Target, a cyanobacterial acyl carrier protein: MNTFESIQNTIYDVILMVIPYIEPEELQEDTDIFSLGLDSVNAMRLILHLQTEFGIGFGTADINFENFKTIANIARTVEQKVMLEMVSV

Starting nanobody: QVQLQESGGGLVQAGGSLRLSCKASGIILSRFINTWYRQAPGKERELVALILRRGITITVDSVKGRFTISRDNVQNTVYLEMNNLKPEDTAVYYCNAKNGALELNYWGQGTQVTVSS

Modelled complex:
Amino acid sequence: MNTFESIQNTIYDVILMVIPYIEPEELQEDTDIFSLGLDSVNAMRLILHLQTEFGIGFGTADINFENFKTIANIARTVEQKVMLEMVSV
Amino acid sequence: QVQLQESGGGLVQAGGSLRLSCKASGIILSRFINTWYRQAPGKERELVALILRRGITITVDSVKGRFTISRDNVQNTVYLEMNNLKPEDTAVYYCNAKNGALELNYWGQGTQVTVSS
């Protein structure tokens, strides 16, 4: 399992933990999680848990519908943010 | 008081191996992203490898397959296993522990690695 897949699996676990009405079978890497009924409160909870889980801080430019639409998009955003914070000494 | 202490550096011939250690006190390393950086003379500091809180690792292409980062949570120590060393790997290696969500960032003092041809 490569690094990107490991990040995706972590995001999968966090989504199921934070948003309990999502059935595991409904959630794949390219599933639009907003179509599963994600409201603004649970979206904020998801963002906060992802920040804690990965040890990163999302800025206003990071937080948008496209970046958080799917597990794959969230994983890309996380990977980019991790790399940005590690290069920024 | 937070302290990161690197050890295991030294002089080694090309093709050789070293293992760097970074022992932490005052923080729990598994609550941070733990990173090895290196800086060669006259060059900017560069990322070598990192390990995330859940143990996911990222290694830069130039050392992929030769260097492995790992963490021992019981010993509160992060390691860099360096194999098949090349003269280009010569640098001061720094241990870093960072948590961006908490705005915490700690550095070790560095350990010299010198690879002779």
């Amino acid at each position: 399992m490569n690094t990107f897949e490991s990040i995706q699996n972590t995001i999968y676990d966090v989504i199921l933990m934070v948003i309990p009405y999502i059935e595991p079978e409904e959630l794949q890497e390219d599933t639009d999680i907003f179509s599963l009924g994600l409201d603004s409160v649970n979206a904020m909870r998801l963002i906060l848990h992802l920040q804690t889980e990965f040890g990163i801080g999302f800025g206003t430019a990071d937080i948008n519908f496209e970046n958080f639409k799917t597990i794959a998009n969230i994983a890309r955003t996380v990977e980019q943010k991790v790399m940005l914070e590690m290069v920024s000494v | 008081q937070v302290q990161l202490q690197e050890s295991g550096g030294g002089l080694v011939q090309a093709g050789g191996s070293l293992r760097l250690s970074c022992k932490a006190s005052g923080i729990i390393l598994s609550r941070f992203i733990n990173t090895w950086y290196r800086q060669a003379p006259g060059k900017e500091r560069e990322l070598v490898a990192l390990i995330l809180r859940r143990g996911i690792t990222i290694t830069v292409d130039s050392v992929k397959g030769r260097f492995t980062i790992s963490r021992d949570n019981v010993q509160n120590t992060v390691y860099l296993e360096m194999n098949n060393l090349k003269p280009e790997d010569t640098a001061v290696y720094y241990c870093n522990a960072k948590n961006g969500a908490l705005e915490l960032n700690y550095w070790g003092q560095g350990t010299q690695v010198t690879v002779s041809s």

The site is a mostly helical surface of the target, comprising T3 to D13, the stretch around T52 to G55, and V82 to V89. In the starting design, the binder's CDR2 reaches all three segments, CDR3 meets target G55, E85 and M86, and framework residues cover target M83, M86 and V89. Numbering is sequential along each chain and follows no antibody scheme. All structures and binding changes are computational predictions, not measurements.

## Step 1: G100D

Predicted binding strength for the G100D variant is lower than for the starting design. The binder's G100, in CDR3, forms a backbone-to-backbone hydrogen bond with target G55, whereas the variant cannot be placed reliably. Such a close approach may leave little room for a side chain.

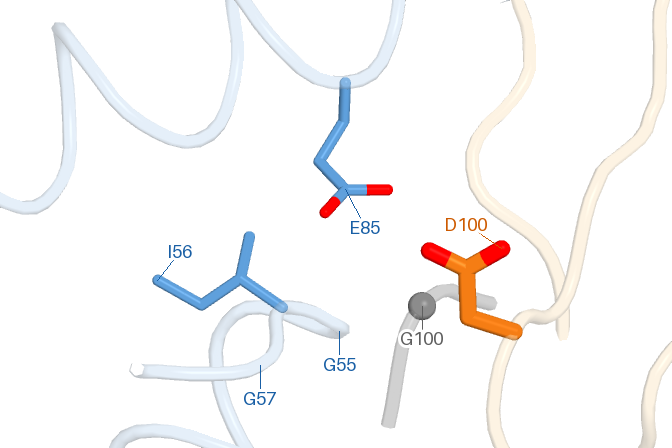
G100D near target G55 and E85, with the old side chain in gray, the new one in orange and target residues in blue. Dashes in these pictures mark polar contacts in a single prediction; the text goes by what most predictions agree on, which may be fewer bonds.

## Step 2: L52F and K98R

The binder with L52F and K98R is predicted to roughly match the starting design, which remains the current lead. In CDR2, F52 lies against target F54 and V82, as leucine does. In CDR3, R98 keeps target M86 but loses the lysine's hydrogen bond to the target E85 backbone. Binder R53 and A101 gain contacts while L47 and L50 lose some, so the changes may cancel.

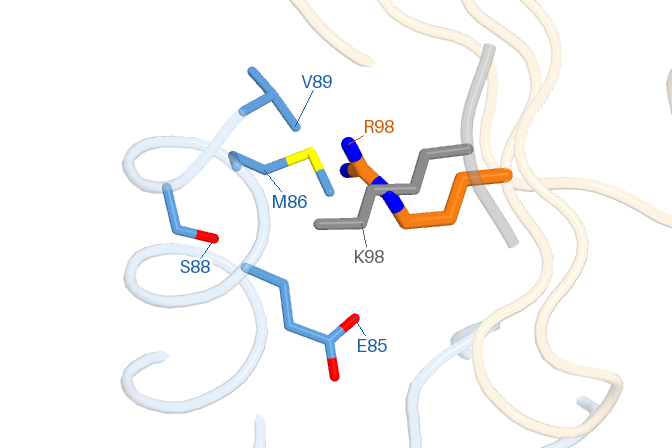
K98R near target E85, M86 and V89.

## Step 3: K98R and N99D

Computed affinity after K98R and N99D is essentially unchanged, and neither is kept. Here R98 retains the hydrogen bond to target E85 and extends to V89, while CDR3 position 99 only grazes target G55 before and after. Binder L52 loses target V82, possibly offsetting the arginine's added reach.

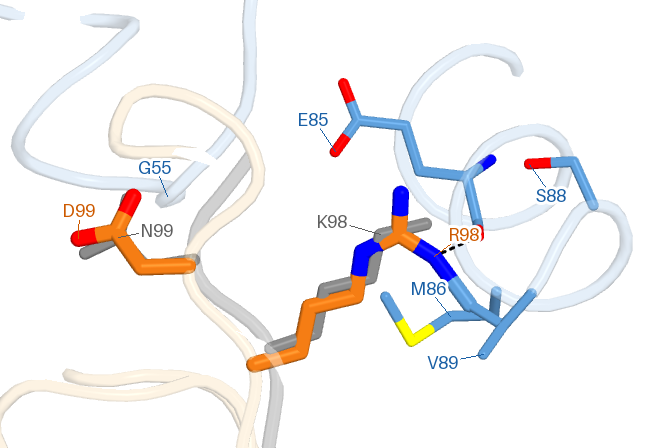
K98R and N99D near target G55, E85 and M86.

## Step 4: T35S, R53W and N99D

T35S, R53W and N99D together are predicted to make the binder less potent than the current lead. The variant has no dependable binding geometry. In the lead, T35 of CDR1 and N99 hardly reach the target, but R53 of CDR2 hydrogen-bonds to the target T52 backbone. Replacing that flexible donor with a bulky ring is a plausible cause, though not an isolated one.

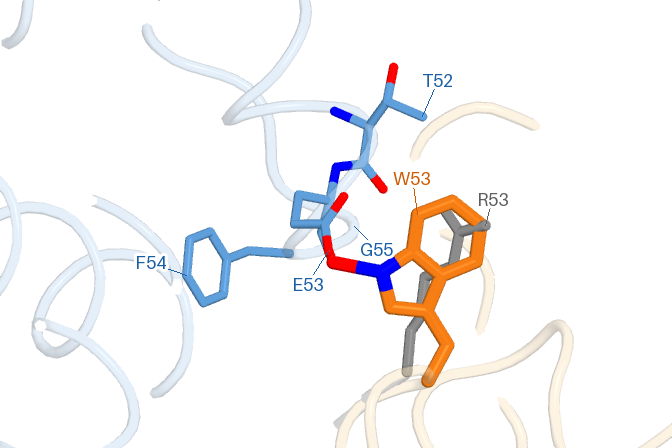
R53W near target T52 and E53.

## Step 5: L52I and I56L

Modelled binding is weaker with L52I and I56L than for the current lead. In the lead's CDR2, L52 contacts target F54 and V82, and I56 contacts target T3, S6 and I7. The variant's placement is uncertain. Both substitutions preserve size and hydrophobicity but move a branch point, suggesting that shape matters at one or both positions.

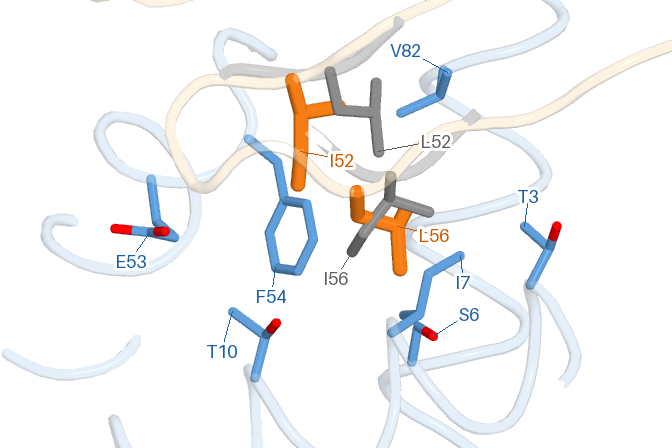
L52I and I56L near target S6, I7, F54 and V82.

## Step 6: L52F, T57I and N99D

The binder with L52F, T57I and N99D is predicted to outbind the current lead and replaces it. F52 keeps target F54 and V82, I57 in CDR2 keeps the backbone hydrogen bond to target T3, and D99 still only brushes target G55. Binder L47 loses target M83, and L50 loses target V82. These contacts do not explain the gain, and no single substitution can be credited.

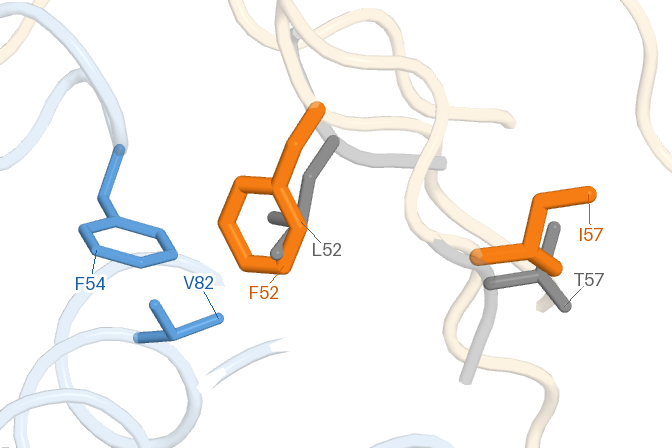
L52F and T57I, with target F54 and V82.

## Step 7: R54V and I56M

Predicted affinity after R54V and I56M is sharply reduced. The lead's R54, in CDR2, rests against target T10 and forms salt bridges with target D13 and E53, while its I56 covers target S6 and I7. The variant finds no well-defined position. Valine cannot pair with acidic residues, a likely cost, although the methionine may contribute.

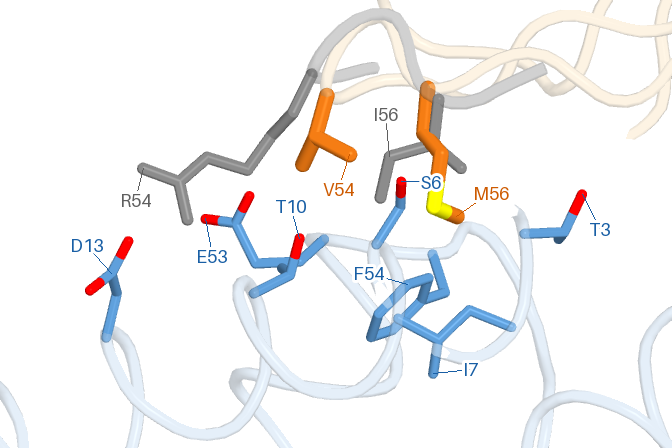
R54V and I56M near target I7, T10, D13 and E53.

## Step 8: T35D, R54I and I56M

T35D, R54I and I56M are expected to leave the binder far less potent than the current lead. Again no trustworthy complex emerges. Isoleucine cannot replace the salt bridges of binder R54 either, and D35 puts a charge close to hydrophobic target M86. Since I56M recurs, the arginine's role remains an inference.

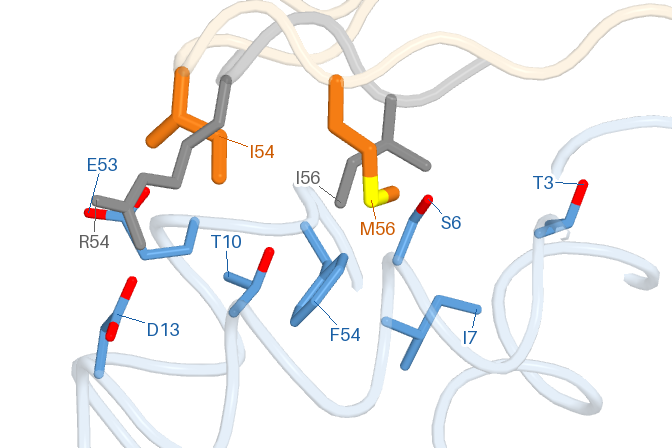
R54I and I56M near target I7, T10, D13 and E53.

## Step 9: I57L and G100D

Binding strength for the I57L and G100D variant is computed to be much lower than for the current lead. The lead's I57 and G100 form backbone hydrogen bonds to target T3 and G55, respectively, and neither can be confirmed in the poorly defined variant complex. G100D is unfavorable alone in step 1, making it the likelier cause.

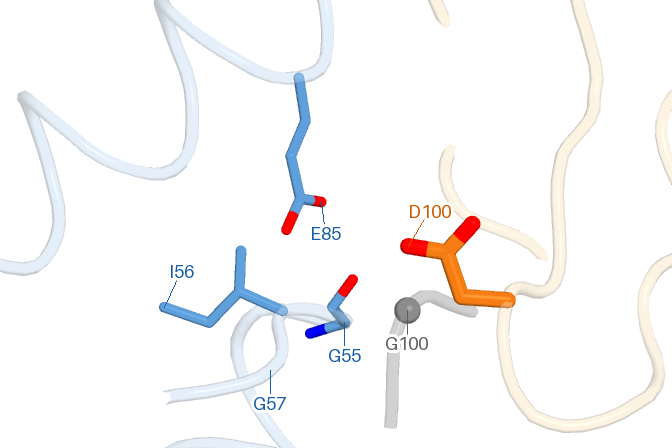
G100D near target G55 and E85.

## Step 10: L50F

The binder with L50F is predicted to underperform the current lead by a wide margin. Binder L50, in CDR2, sits against target M86, and with phenylalanine the binder no longer docks convincingly. The ring may be too large for this space.

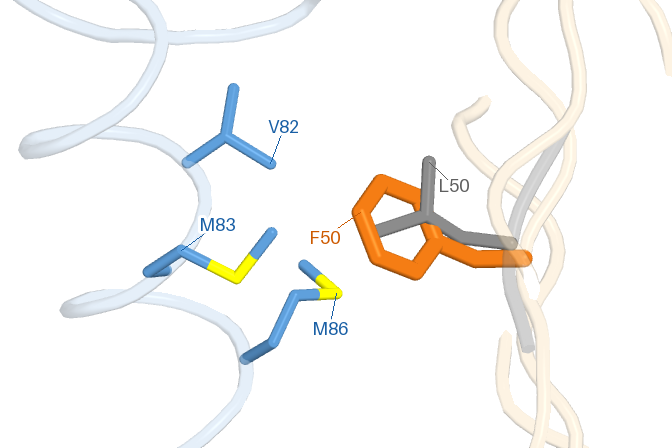
L50F near target V82, M83 and M86.

## Step 11: R31D and I56F

Modelled affinity after R31D and I56F improves, and both are carried forward. Position 31, in CDR1, has no persistent target contact with either side chain. Binder F56 keeps target S6 and I7 and also reaches target F54. Broader hydrophobic coverage is a reasonable explanation, but an indirect effect of the charge reversal cannot be excluded.

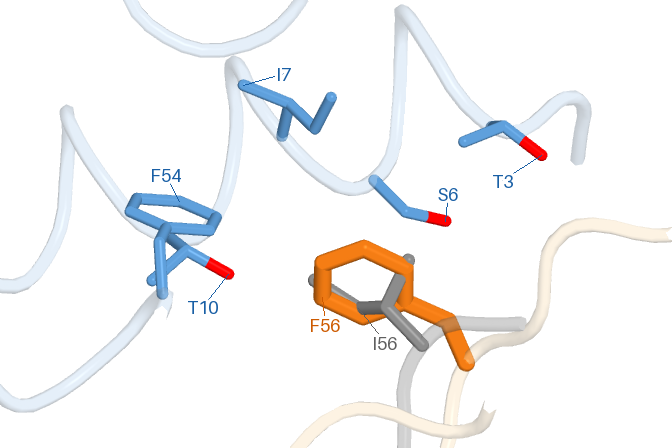
I56F near target S6, I7 and F54.

## Step 12: I33V

I33V is predicted to make the binder much more potent, giving a new lead. In CDR1, V33 retains the target F54 and G55 contacts that I33 has at this stage and adds target M86. Binder K98 now contacts target G55, and D99 lies against target T52 and hydrogen-bonds to it. Removing one methyl group may let the neighboring CDR3 settle closer to the target.

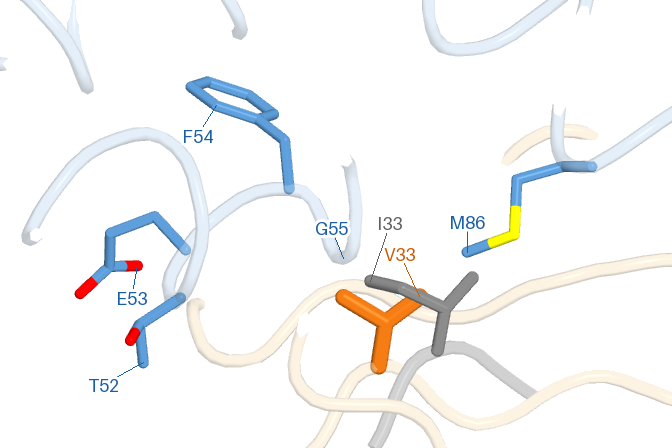
I33V near target F54, G55 and M86.

## Step 13: F52Q, R53E and R54S

Predicted binding with F52Q, R53E and R54S is far weaker than for the current lead. In the lead, F52 covers target F54 and V82, and R53 and R54 form salt bridges with the acidic patch of target D13 and E53. The variant, whose placement is unreliable, gives up the ring and both positive charges and adds a potentially repulsive acid. These effects cannot be separated.

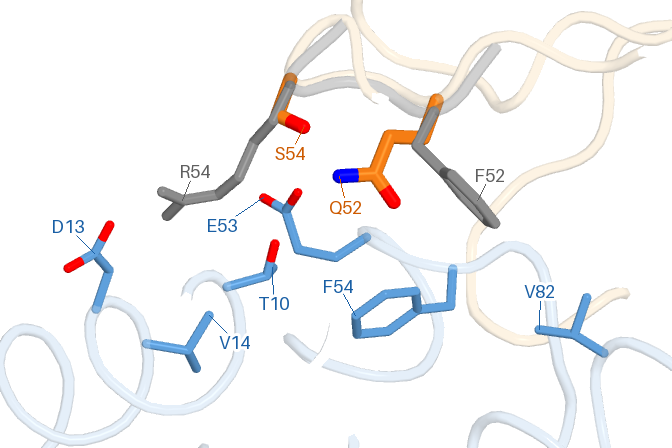
F52Q and R54S near target D13, E53, F54 and V82, with the variant laid onto the earlier design's pose.

## Step 14: F52Y

The binder with F52Y is computed to fall far short of the current lead. The phenylalanine's contacts with target F54 and V82 give way to an uncertain complex. Tyrosine adds only a hydroxyl, which may be crowded or lack a partner on this hydrophobic patch.

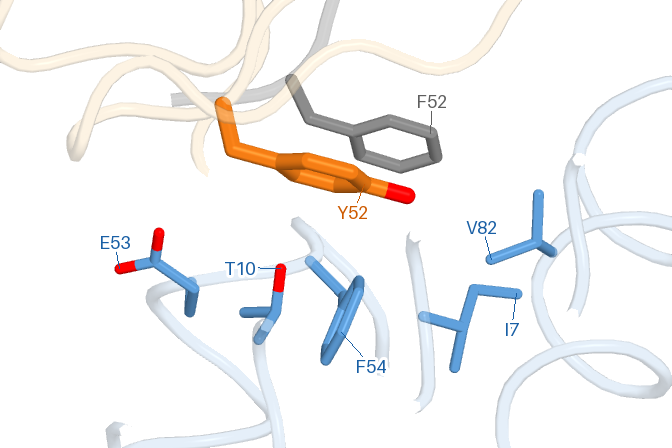
F52Y near target F54 and V82.

## Step 15: F52L

Expected affinity after the reversion F52L drops steeply. Leucine keeps target F54 but trades target V82 for T10. Binder R54 shifts toward target E53, losing target T10 and its salt bridge with D13. In this background, the phenylalanine appears both to fill the patch and to help position the arginine.

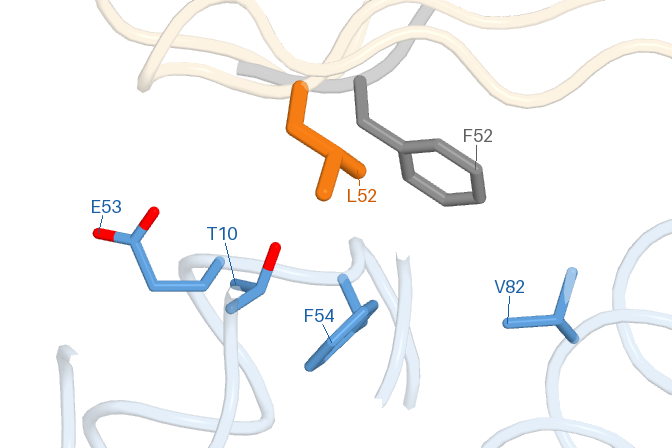
F52L near target T10, F54 and V82.

## Step 16: F56Y

F56Y is predicted to make the binder less potent than the current lead. Binder F56 at this stage contacts target S6 and I7, while tyrosine retains only S6. The polar hydroxyl may draw the ring away from the hydrophobic I7.

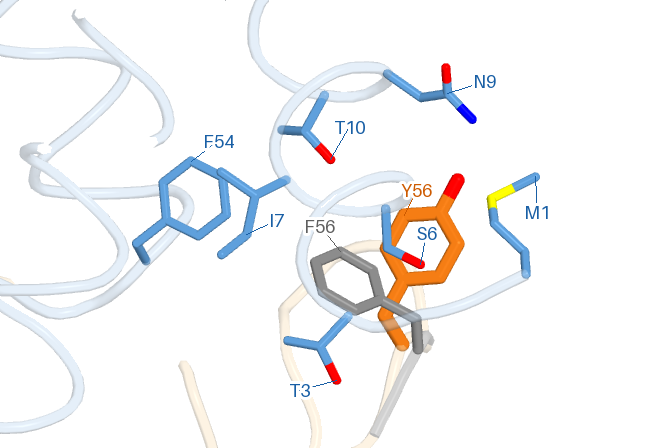
F56Y near target S6 and I7.

## Step 17: L50I

Modelled binding strength for the L50I variant exceeds that of the current lead, and the substitution is kept. Binder L50 by now only skims target M86, whereas isoleucine sits firmly against it, and binder I58 regains target M83. Branching nearer the backbone seems to improve the fit without the bulk of the phenylalanine in step 10.

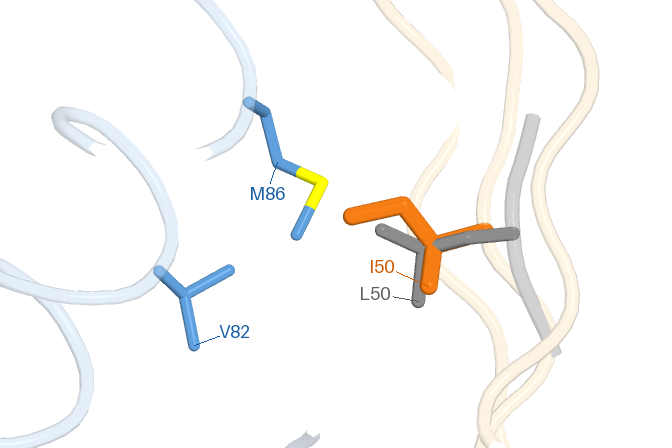
L50I near target V82 and M86.

## Step 18: F56I

The binder with F56I is predicted to underperform the current lead. Isoleucine keeps target S6 but loses I7, and binder I58 loses target M83. This reversion supports a contribution from F56 in step 11 and, with step 16, points to the value of covering target I7.

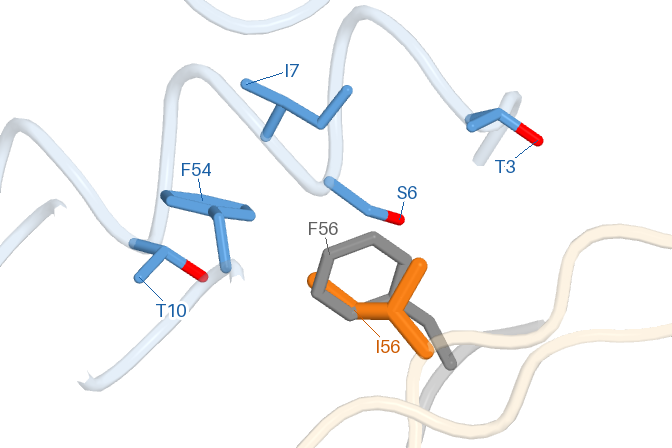
F56I near target S6 and I7.

## Step 19: R53P and G100Y

Computed affinity after R53P and G100Y is greatly reduced. In the lead, R53 forms a salt bridge with target E53, and the G100 backbone now hydrogen-bonds to that of target Q51. The variant has no credible placement. Proline removes the charge and constrains CDR2, tyrosine may crowd the backbone contact, and either could be responsible.

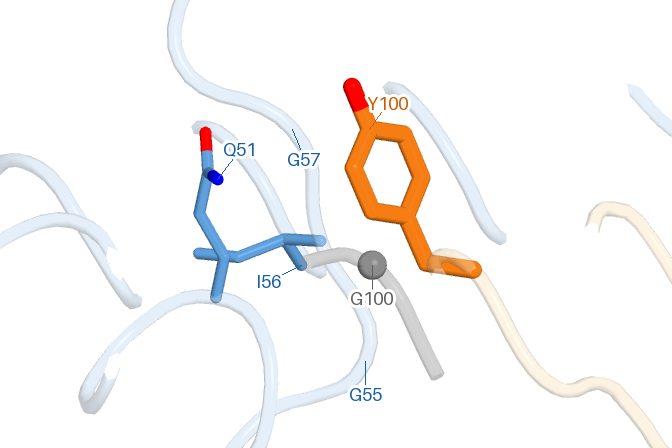
G100Y near target Q51 and G55.

## Final design and target preferences

The best design is that of step 17, carrying R31D, I33V, L50I, L52F, I56F, T57I and N99D. It is predicted to bind far more strongly than the starting nanobody, with a confidently modelled interface.

Final sequence: QVQLQESGGGLVQAGGSLRLSCKASGIILSDFVNTWYRQAPGKERELVAIIFRRGFIITVDSVKGRFTISRDNVQNTVYLEMNNLKPEDTAVYYCNAKDGALELNYWGQGTQVTVSS

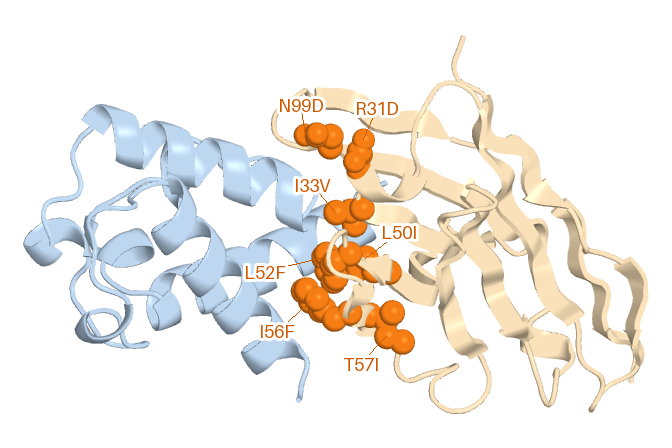
The final complex, with the target in pale blue, the binder in pale orange and side chains that differ from the start as orange spheres.

The predictions favor closely fitted hydrophobic side chains on the binder: F52 against target F54 and V82, F56 against target S6 and I7, a compact V33 beside target F54 and G55, and I50 against target M86. Binder Y37, L47, I58 and W107 complete the coverage of target M83, M86 and V89.

The favored design also meets target acids with positive charges, pairing binder R53 with E53, R54 with D13 and K98 with E85, although R53 and R54 are only ever replaced alongside other residues. In CDR3, D99 hydrogen-bonds to target T52, and G100 lies backbone to backbone with target Q51.

The predictions disfavor tyrosine at binder position 52 or 56, a return to the original aliphatic residue at either, and phenylalanine at 50. Every variant that removes R53, R54 or G100 is also modelled as a weaker binder.